A protein surface that mixes exposed aromatic rings with acidic side chains poses a chemical problem: a binder has to cover the greasy parts without stranding charged groups away from water or a partner. The site considered here, on a bacterial TIGR04076 family protein, is such a surface.

Target sequence: MKKVKITVVKCGWNQELVDKYATPGLKPCDYNTEGMTFISNGWQKPAGLCDNAWKSMMEYVFALSHGAENFYDGELKNRNAFVASCNDGFRPVSFLIEAMDEDADQMFE

The starting design is a helical minibinder of 78 residues: GEEMSEEERERAERLMEIYTILAVRVLRRGMTSDEEKVEKFIRRIAEDFPEDIGEKLYNILMELAKPILEEKRERRRR

Folding the sequences together gives this model.
């Protein structure tokens, strides 16, 4: 398995949706800051990563650690990467998820 | 595999079921429709396991991938 690097690349805000559907006082995500980086071993959520973000990306982290490439048949410039978002519809945080060259610990070695 | 205990082998077989679920999710969602790359992915998953368990997992996933890839090719208008 390969290690997988997870980077916060955009903290989003859907102003139109917030105006229509959110209660007053909704604020941007305070768990994530652009540039924050996490390393996964391919099967565990790295410490400090938001649980909701992990739910949205875990299968792609697993796949990238196992050599998956060319997601959506060429949507990514880097074949060994994916862009995921957390599951928040008002303030989606986007993550760049990249397979690394460094090996992770093997489960049955 | 000759190096694993029977307990480790039983754990590996249970984990094979979990890996099947994760792999199928990836195959249905964002994974490439390129069969060669899909086979590579499945082979890399199987390599996490002892050879005999890994061969089972490889065969299971290759069989599950066929209808998934066919469905993707029929519905790729998006």
């Amino acid at each position: 398995m390969k290690k997988v690097k997870i980077t916060v690349v955009k903290c989003g805000w859907n102003q139109e949706l917030v105006d229509k559907y959110a209660t007053p006082g909704l604020k941007p995500c305070d768990y994530n800051t652009e540039g924050m980086t996490f390393i996964s071993n391919g099967w565990q959520k790295p410490a400090g990563l938001c649980d909701n973000a992990w739910k949205s990306m875990m299968e792609y982290v697993f796949a990238l650690s196992h050599g998956a490439e060319n997601f959506y048949d060429g949507e990514l410039k880097n074949r060994n990467a994916f862009v995921a978002s957390c599951n928040d519809g008002f303030r989606p945080v986007s993550f760049l998820i990249e397979a690394m060259d460094e090996d992770a610990d093997q489960m049955f070695e | 595999g000759e190096e694993m205990s029977e307990e480790e082998r039983e754990r590996a077989e249970r984990l094979m079921e979990i890996y099947t679920i994760l792999a199928v999710r990836v195959l249905r969602r964002g994974m490439t429709s390129d069969e060669e790359k899909v086979e590579k992915f499945i082979r890399r998953i199987a390599e996490d396991f002892p050879e005999d368990i890994g061969e089972k997992l490889y065969n299971i996933l290759m069989e599950l991938a066929k209808p998934i890839l066919e469905e993707k090719r029929e519905r790729r208008r998006r």

All structures and outcomes described here are computed predictions that have not been verified by experiment.

The binder meets the target mainly through its first two helices and the loop between them. Each trial mutates the working design, meaning the best design so far, and is judged against it.

## Trial 1: T32P

Q: What does T32P do in the loop after the binder's first helix?

A: It is predicted to be beneficial. Threonine touches target N70 and hydrogen-bonds to target D73, while proline keeps only the N70 contact. Elsewhere, binder L22 reaches target M58, and binder V26 and the G30 backbone engage target Y60. Proline restricts the backbone, so it may hold the loop in a shape that seats the neighboring helix better. T32P enters the working design.

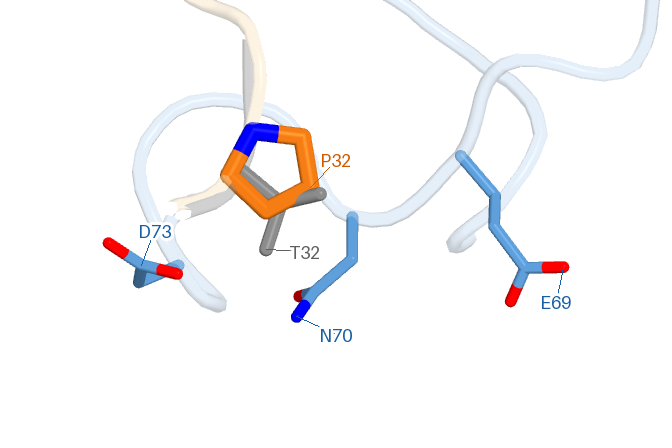
T32P near target E69, N70 and D73, with the old side chain gray, the new one orange and target residues blue. Throughout, dashed lines are the polar contacts of just the one model drawn; some don't hold up in repeat predictions, and the text doesn't count them.

## Trial 2: F41Y

Q: What follows when F41Y adds a hydroxyl in the binder's second helix?

A: Predicted affinity is lower. Phenylalanine lies against target F62, A63, H66 and A68. Tyrosine loses F62, and binder V26 and G30 let go of target Y60. A polar tip may be hard to accommodate on this largely nonpolar patch. F41 stays.

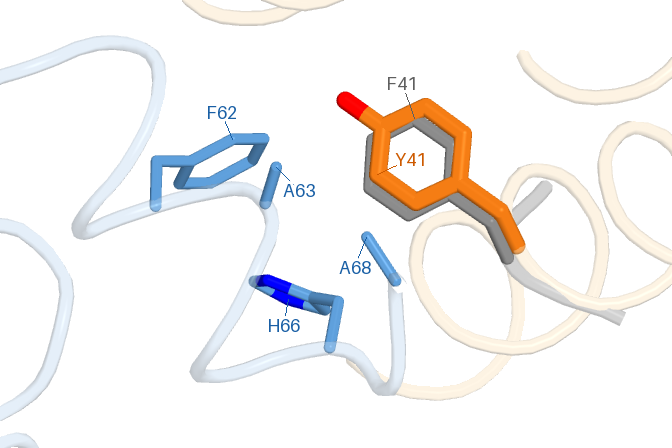
F41Y beside target F62, A63, H66 and A68.

## Trial 3: L15M

Q: How does L15M, in the first helix, affect the design?

A: The mutation is predicted to be neutral. Both side chains touch target W43, M107 and F108, which suggests that either hydrophobic shape serves this cluster. The working design is unchanged.

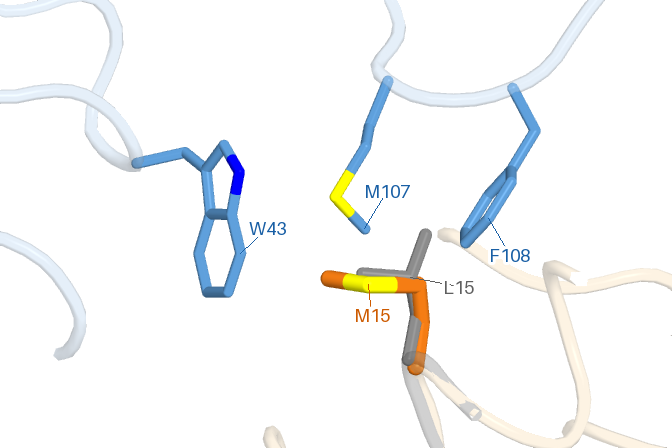
L15M with target W43, M107 and F108.

## Trial 4: L15M, R29K and I45L

Q: What if L15M comes with R29K in the first helix and I45L in the second?

A: Predicted affinity is higher. M15 keeps leucine's partners, and L45, like isoleucine, rests against target F62 and H66. Position 29 trades a salt bridge with target E59 for contact with target Y60. Since L15M alone is neutral, the gain presumably involves the other mutations or the combination, but the contacts single out no cause. All three are carried forward.

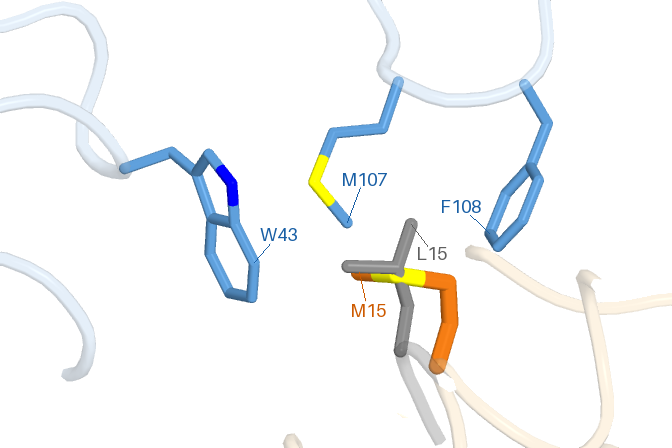
The L15M mutation and target W43, M107 and F108.

## Trial 5: A12R, L22D and F41D

Q: How does the binder respond to A12R and L22D in the first helix, with F41D in the second?

A: The set is predicted to be strongly deleterious, and the binder can no longer be placed reliably on the target. Beforehand, A12 only grazes target F108, L22 covers target W43 and F62, and F41 covers target A63, H66 and A68. Burying aspartates there would strip water from their charges, a plausible cause, though no mutation is tested alone. None is kept.

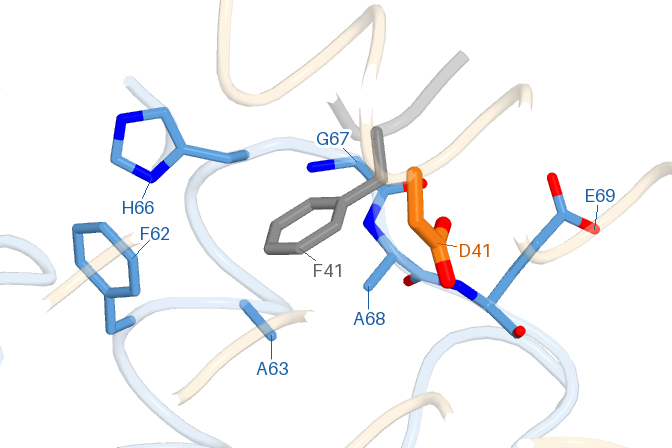
F41D, with the variant laid onto the earlier design's pose, near target F62, A63, H66, G67, A68 and E69.

## Trial 6: V26A, K29Y and K37E

Q: What comes of V26A and K29Y late in the first helix, plus K37E in the second?

A: Predicted affinity is much lower. Valine touches target E59, Y60 and A63, whereas alanine reaches only E59. Position 29 also leaves Y60, making a backbone hydrogen bond with target Y72. Position 37 swaps its salt bridge with target E69 for one with target R79 and hydrogen-bonds to target N70. Binder I18, Y19 and L22 lose target W43. Lost nonpolar contact may outweigh the new polar bonds, although the blame cannot be divided. The variant is dropped.

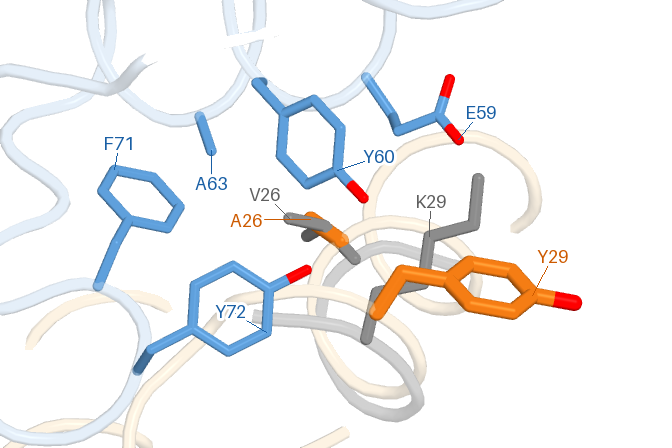
V26A and K29Y among target E59, Y60, A63, F71 and Y72.

## Trial 7: R76K

Q: What is the effect of R76K in the binder's third helix?

A: Predicted affinity is about the same. Arginine only brushes target D73 in the working design, and lysine forms a salt bridge with it. Such pairs often add little when water competes for both charges, which may apply here. R76 remains.

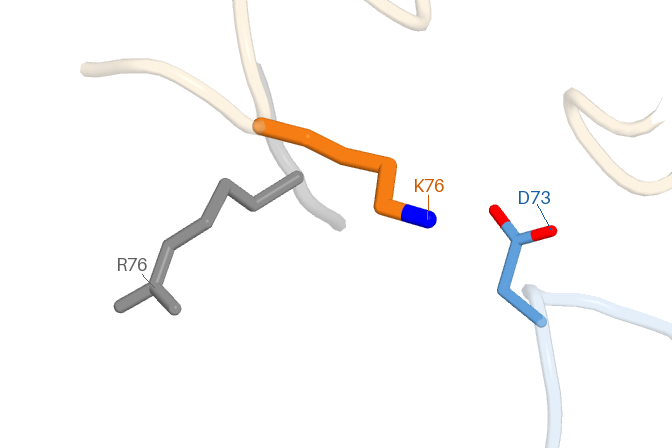
R76K next to target D73.

## Trial 8: V26F

Q: What happens when V26F puts an aromatic ring in the first helix?

A: This is predicted to be highly deleterious. Phenylalanine keeps target Y60 and A63, gives up E59, and extends to A68 and F71. Farther along the helix, binder M15, I18 and Y19 all lose target W43. The ring may act as a wedge, making local contacts while shifting the rest of the helix. Valine is retained.

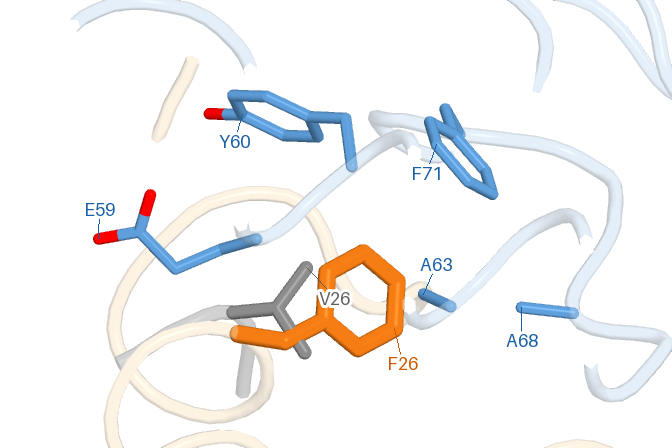
V26F with target E59, Y60, A63, A68 and F71.

## Trial 9: F49Y

Q: How does F49Y fare in the loop after the second helix?

A: It is predicted to be deleterious. Either ring touches target F108, so the local contact does not explain the result. Binder M15, I18 and Y19 again lose target W43, hinting at a shift that gains elsewhere do not offset. The working design keeps F49.

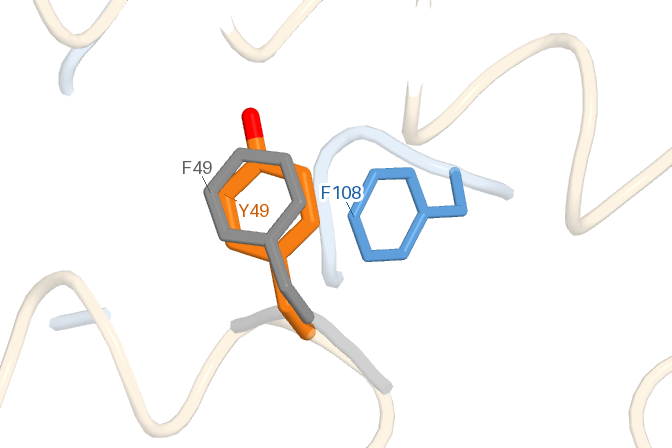
F49Y beside target F108.

## Trial 10: Y19W

Q: What does the larger ring of Y19W do in the first helix?

A: Predicted affinity hardly changes. Tyrosine contacts target W43, F62, H66 and M107, and tryptophan retains all but H66. Binder I18 and L22 lose target W43 while binder F41 gains target F62, so the changes may roughly cancel. Y19 stays.

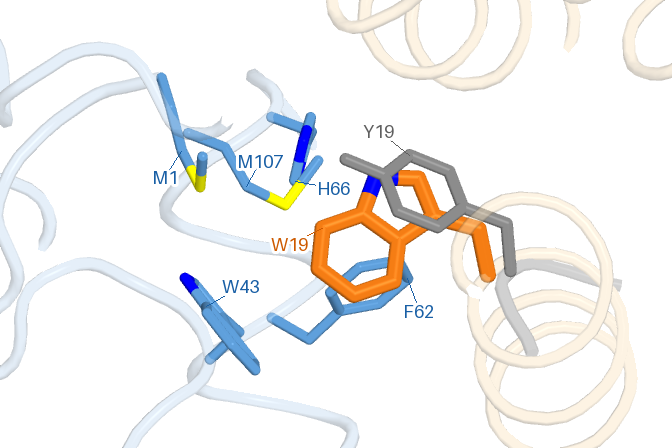
Y19W amid target M1, W43, F62, H66 and M107.

## Trial 11: L22V

Q: What results from shortening a first-helix side chain with L22V?

A: The change is predicted to be neutral. Leucine lies against target W43 and F62, and valine against target M58, E59 and F62. The smaller hydrophobic residue seems to find comparable packing. It is not adopted.

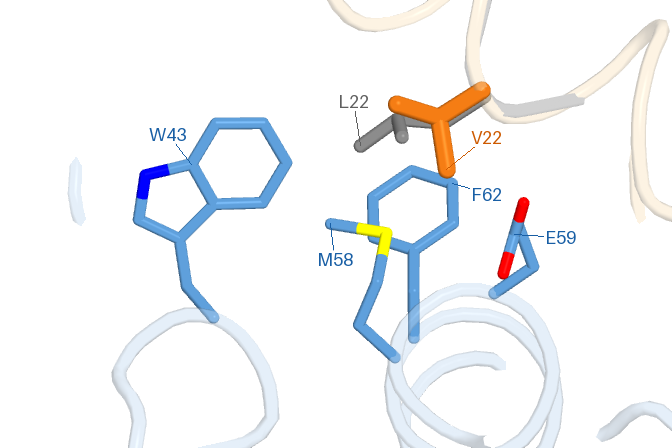
L22V near target W43, M58, E59 and F62.

## Trial 12: K37L

Q: What happens when K37L removes a charge from the second helix?

A: The mutation is predicted to be beneficial. Lysine's salt bridge with target E69 disappears, but leucine still touches E69 and adds target N70. Binder P32 gains target D73, and binder K29 replaces R25 as the salt-bridge partner of target E59. In several earlier variants K37 sits near the like charge of target R79, so leucine may relieve repulsion while covering this target loop. K37L joins the working design.

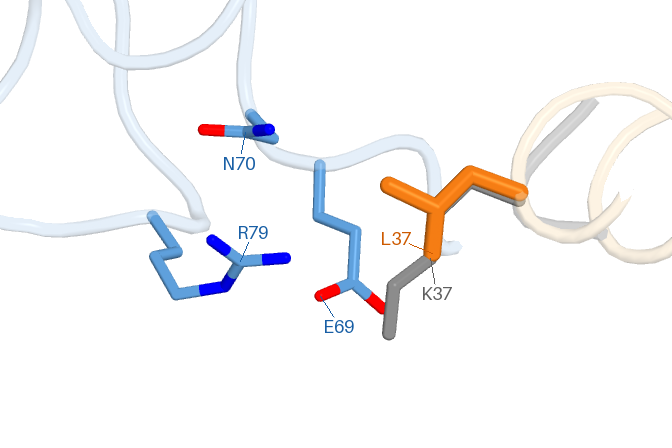
K37L with target E69, N70 and R79.

## Trial 13: Y19H, L37D and R44K

Q: How do Y19H in the first helix and L37D and R44K in the second act together?

A: Predicted affinity is far lower. Histidine keeps target F62 and M107 but loses tyrosine's contacts with W43, H66 and F108. D37 pairs with target R79 and hydrogen-bonds to target N70, yet sits close to the negative target E69. Position 44 still touches target H66. Reduced aromatic coverage and charge repulsion are both plausible causes. The set is discarded.

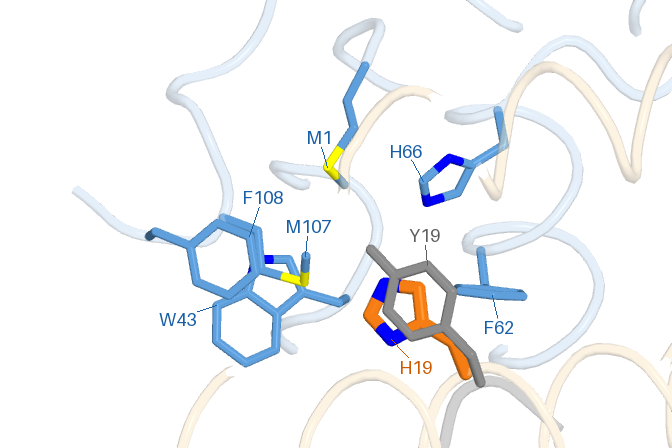
Y19H among target M1, W43, F62, H66, M107 and F108.

## Trial 14: R44K

Q: What does R44K do by itself?

A: Alone, it is predicted to be neutral. Both long, basic side chains reach from the second helix to target H66. This suggests that the previous loss stems mainly from Y19H, L37D or both. R44 is retained.

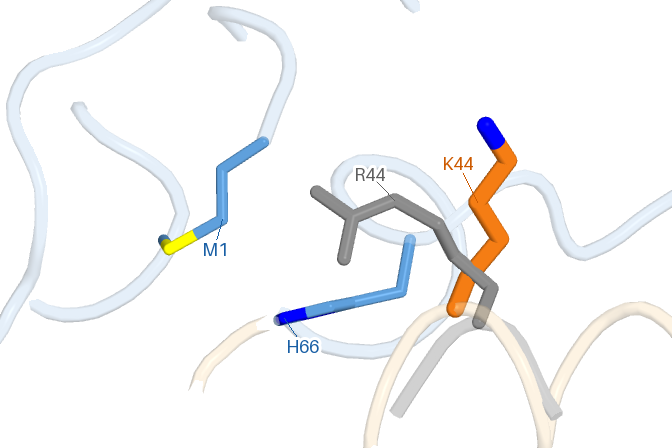
R44K near target M1 and H66.

## Trial 15: S33T

Q: How does S33T affect the loop between the first two helices?

A: Predicted affinity is essentially unchanged. Threonine preserves serine's backbone and side-chain hydrogen bonds to target D73. It also nestles against that residue, apparently to little effect. S33 stays.

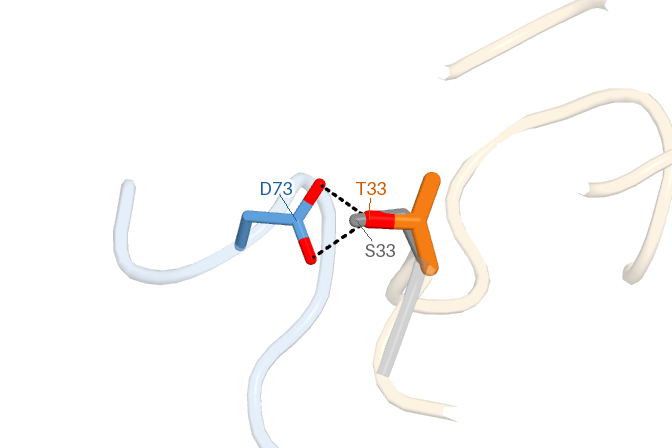
S33T beside target D73.

## Trial 16: T20I, P32S and L37D

Q: What follows from T20I in the first helix, P32S in the loop and L37D in the second helix?

A: Together they are predicted to be strongly deleterious. Position 20 makes no consistent target contact in either form. Serine keeps target N70 but loses proline's contact with D73, and binder V26 and G30 release target Y60. D37 again bridges to target R79 while lying near target E69. A looser loop and repulsion may both contribute, but this trial cannot separate them. The mutations are not kept.

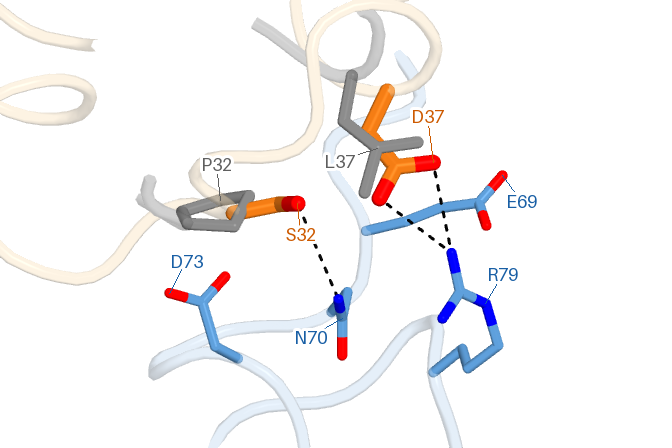
P32S and L37D with target E69, N70, D73 and R79.

## What the target wants

The best design overall comes from trial 12 and carries L15M, R29K, T32P, K37L and I45L. Its predicted affinity is much higher than that of the starting design, and its interface is modelled with confidence.

Final sequence: GEEMSEEERERAERMMEIYTILAVRVLRKGMPSDEELVEKFIRRLAEDFPEDIGEKLYNILMELAKPILEEKRERRRR

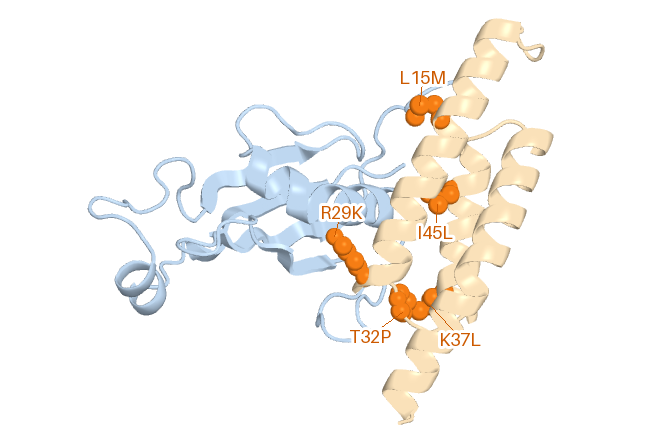
The whole final complex, with the target pale blue, the binder pale orange and side chains that differ from the start as orange spheres.

The predictions favor a hydrophobic first-helix face over target W43, F62, M107 and F108. On the binder, that means leucine or methionine at 15, a large aromatic at 19, and leucine or valine at 22. Valine is favored at 26, against target Y60 and A63, and phenylalanine is preferred to tyrosine at 41 and 49.

Along the target loop from E69 to D73, the predictions favor proline at binder position 32, leucine at 37, and either serine or threonine at 33 to hydrogen-bond with D73. Arginine and lysine serve about equally at binder positions 44 and 76.

They disfavor a bulky ring at 26. Alanine at 26, histidine at 19 and acidic residues at 22, 37 or 41 also look risky, although each appears only alongside other mutations. Whenever the first helix loses most of its contact with target W43, predicted affinity falls, and a new salt bridge is no assurance of a predicted gain.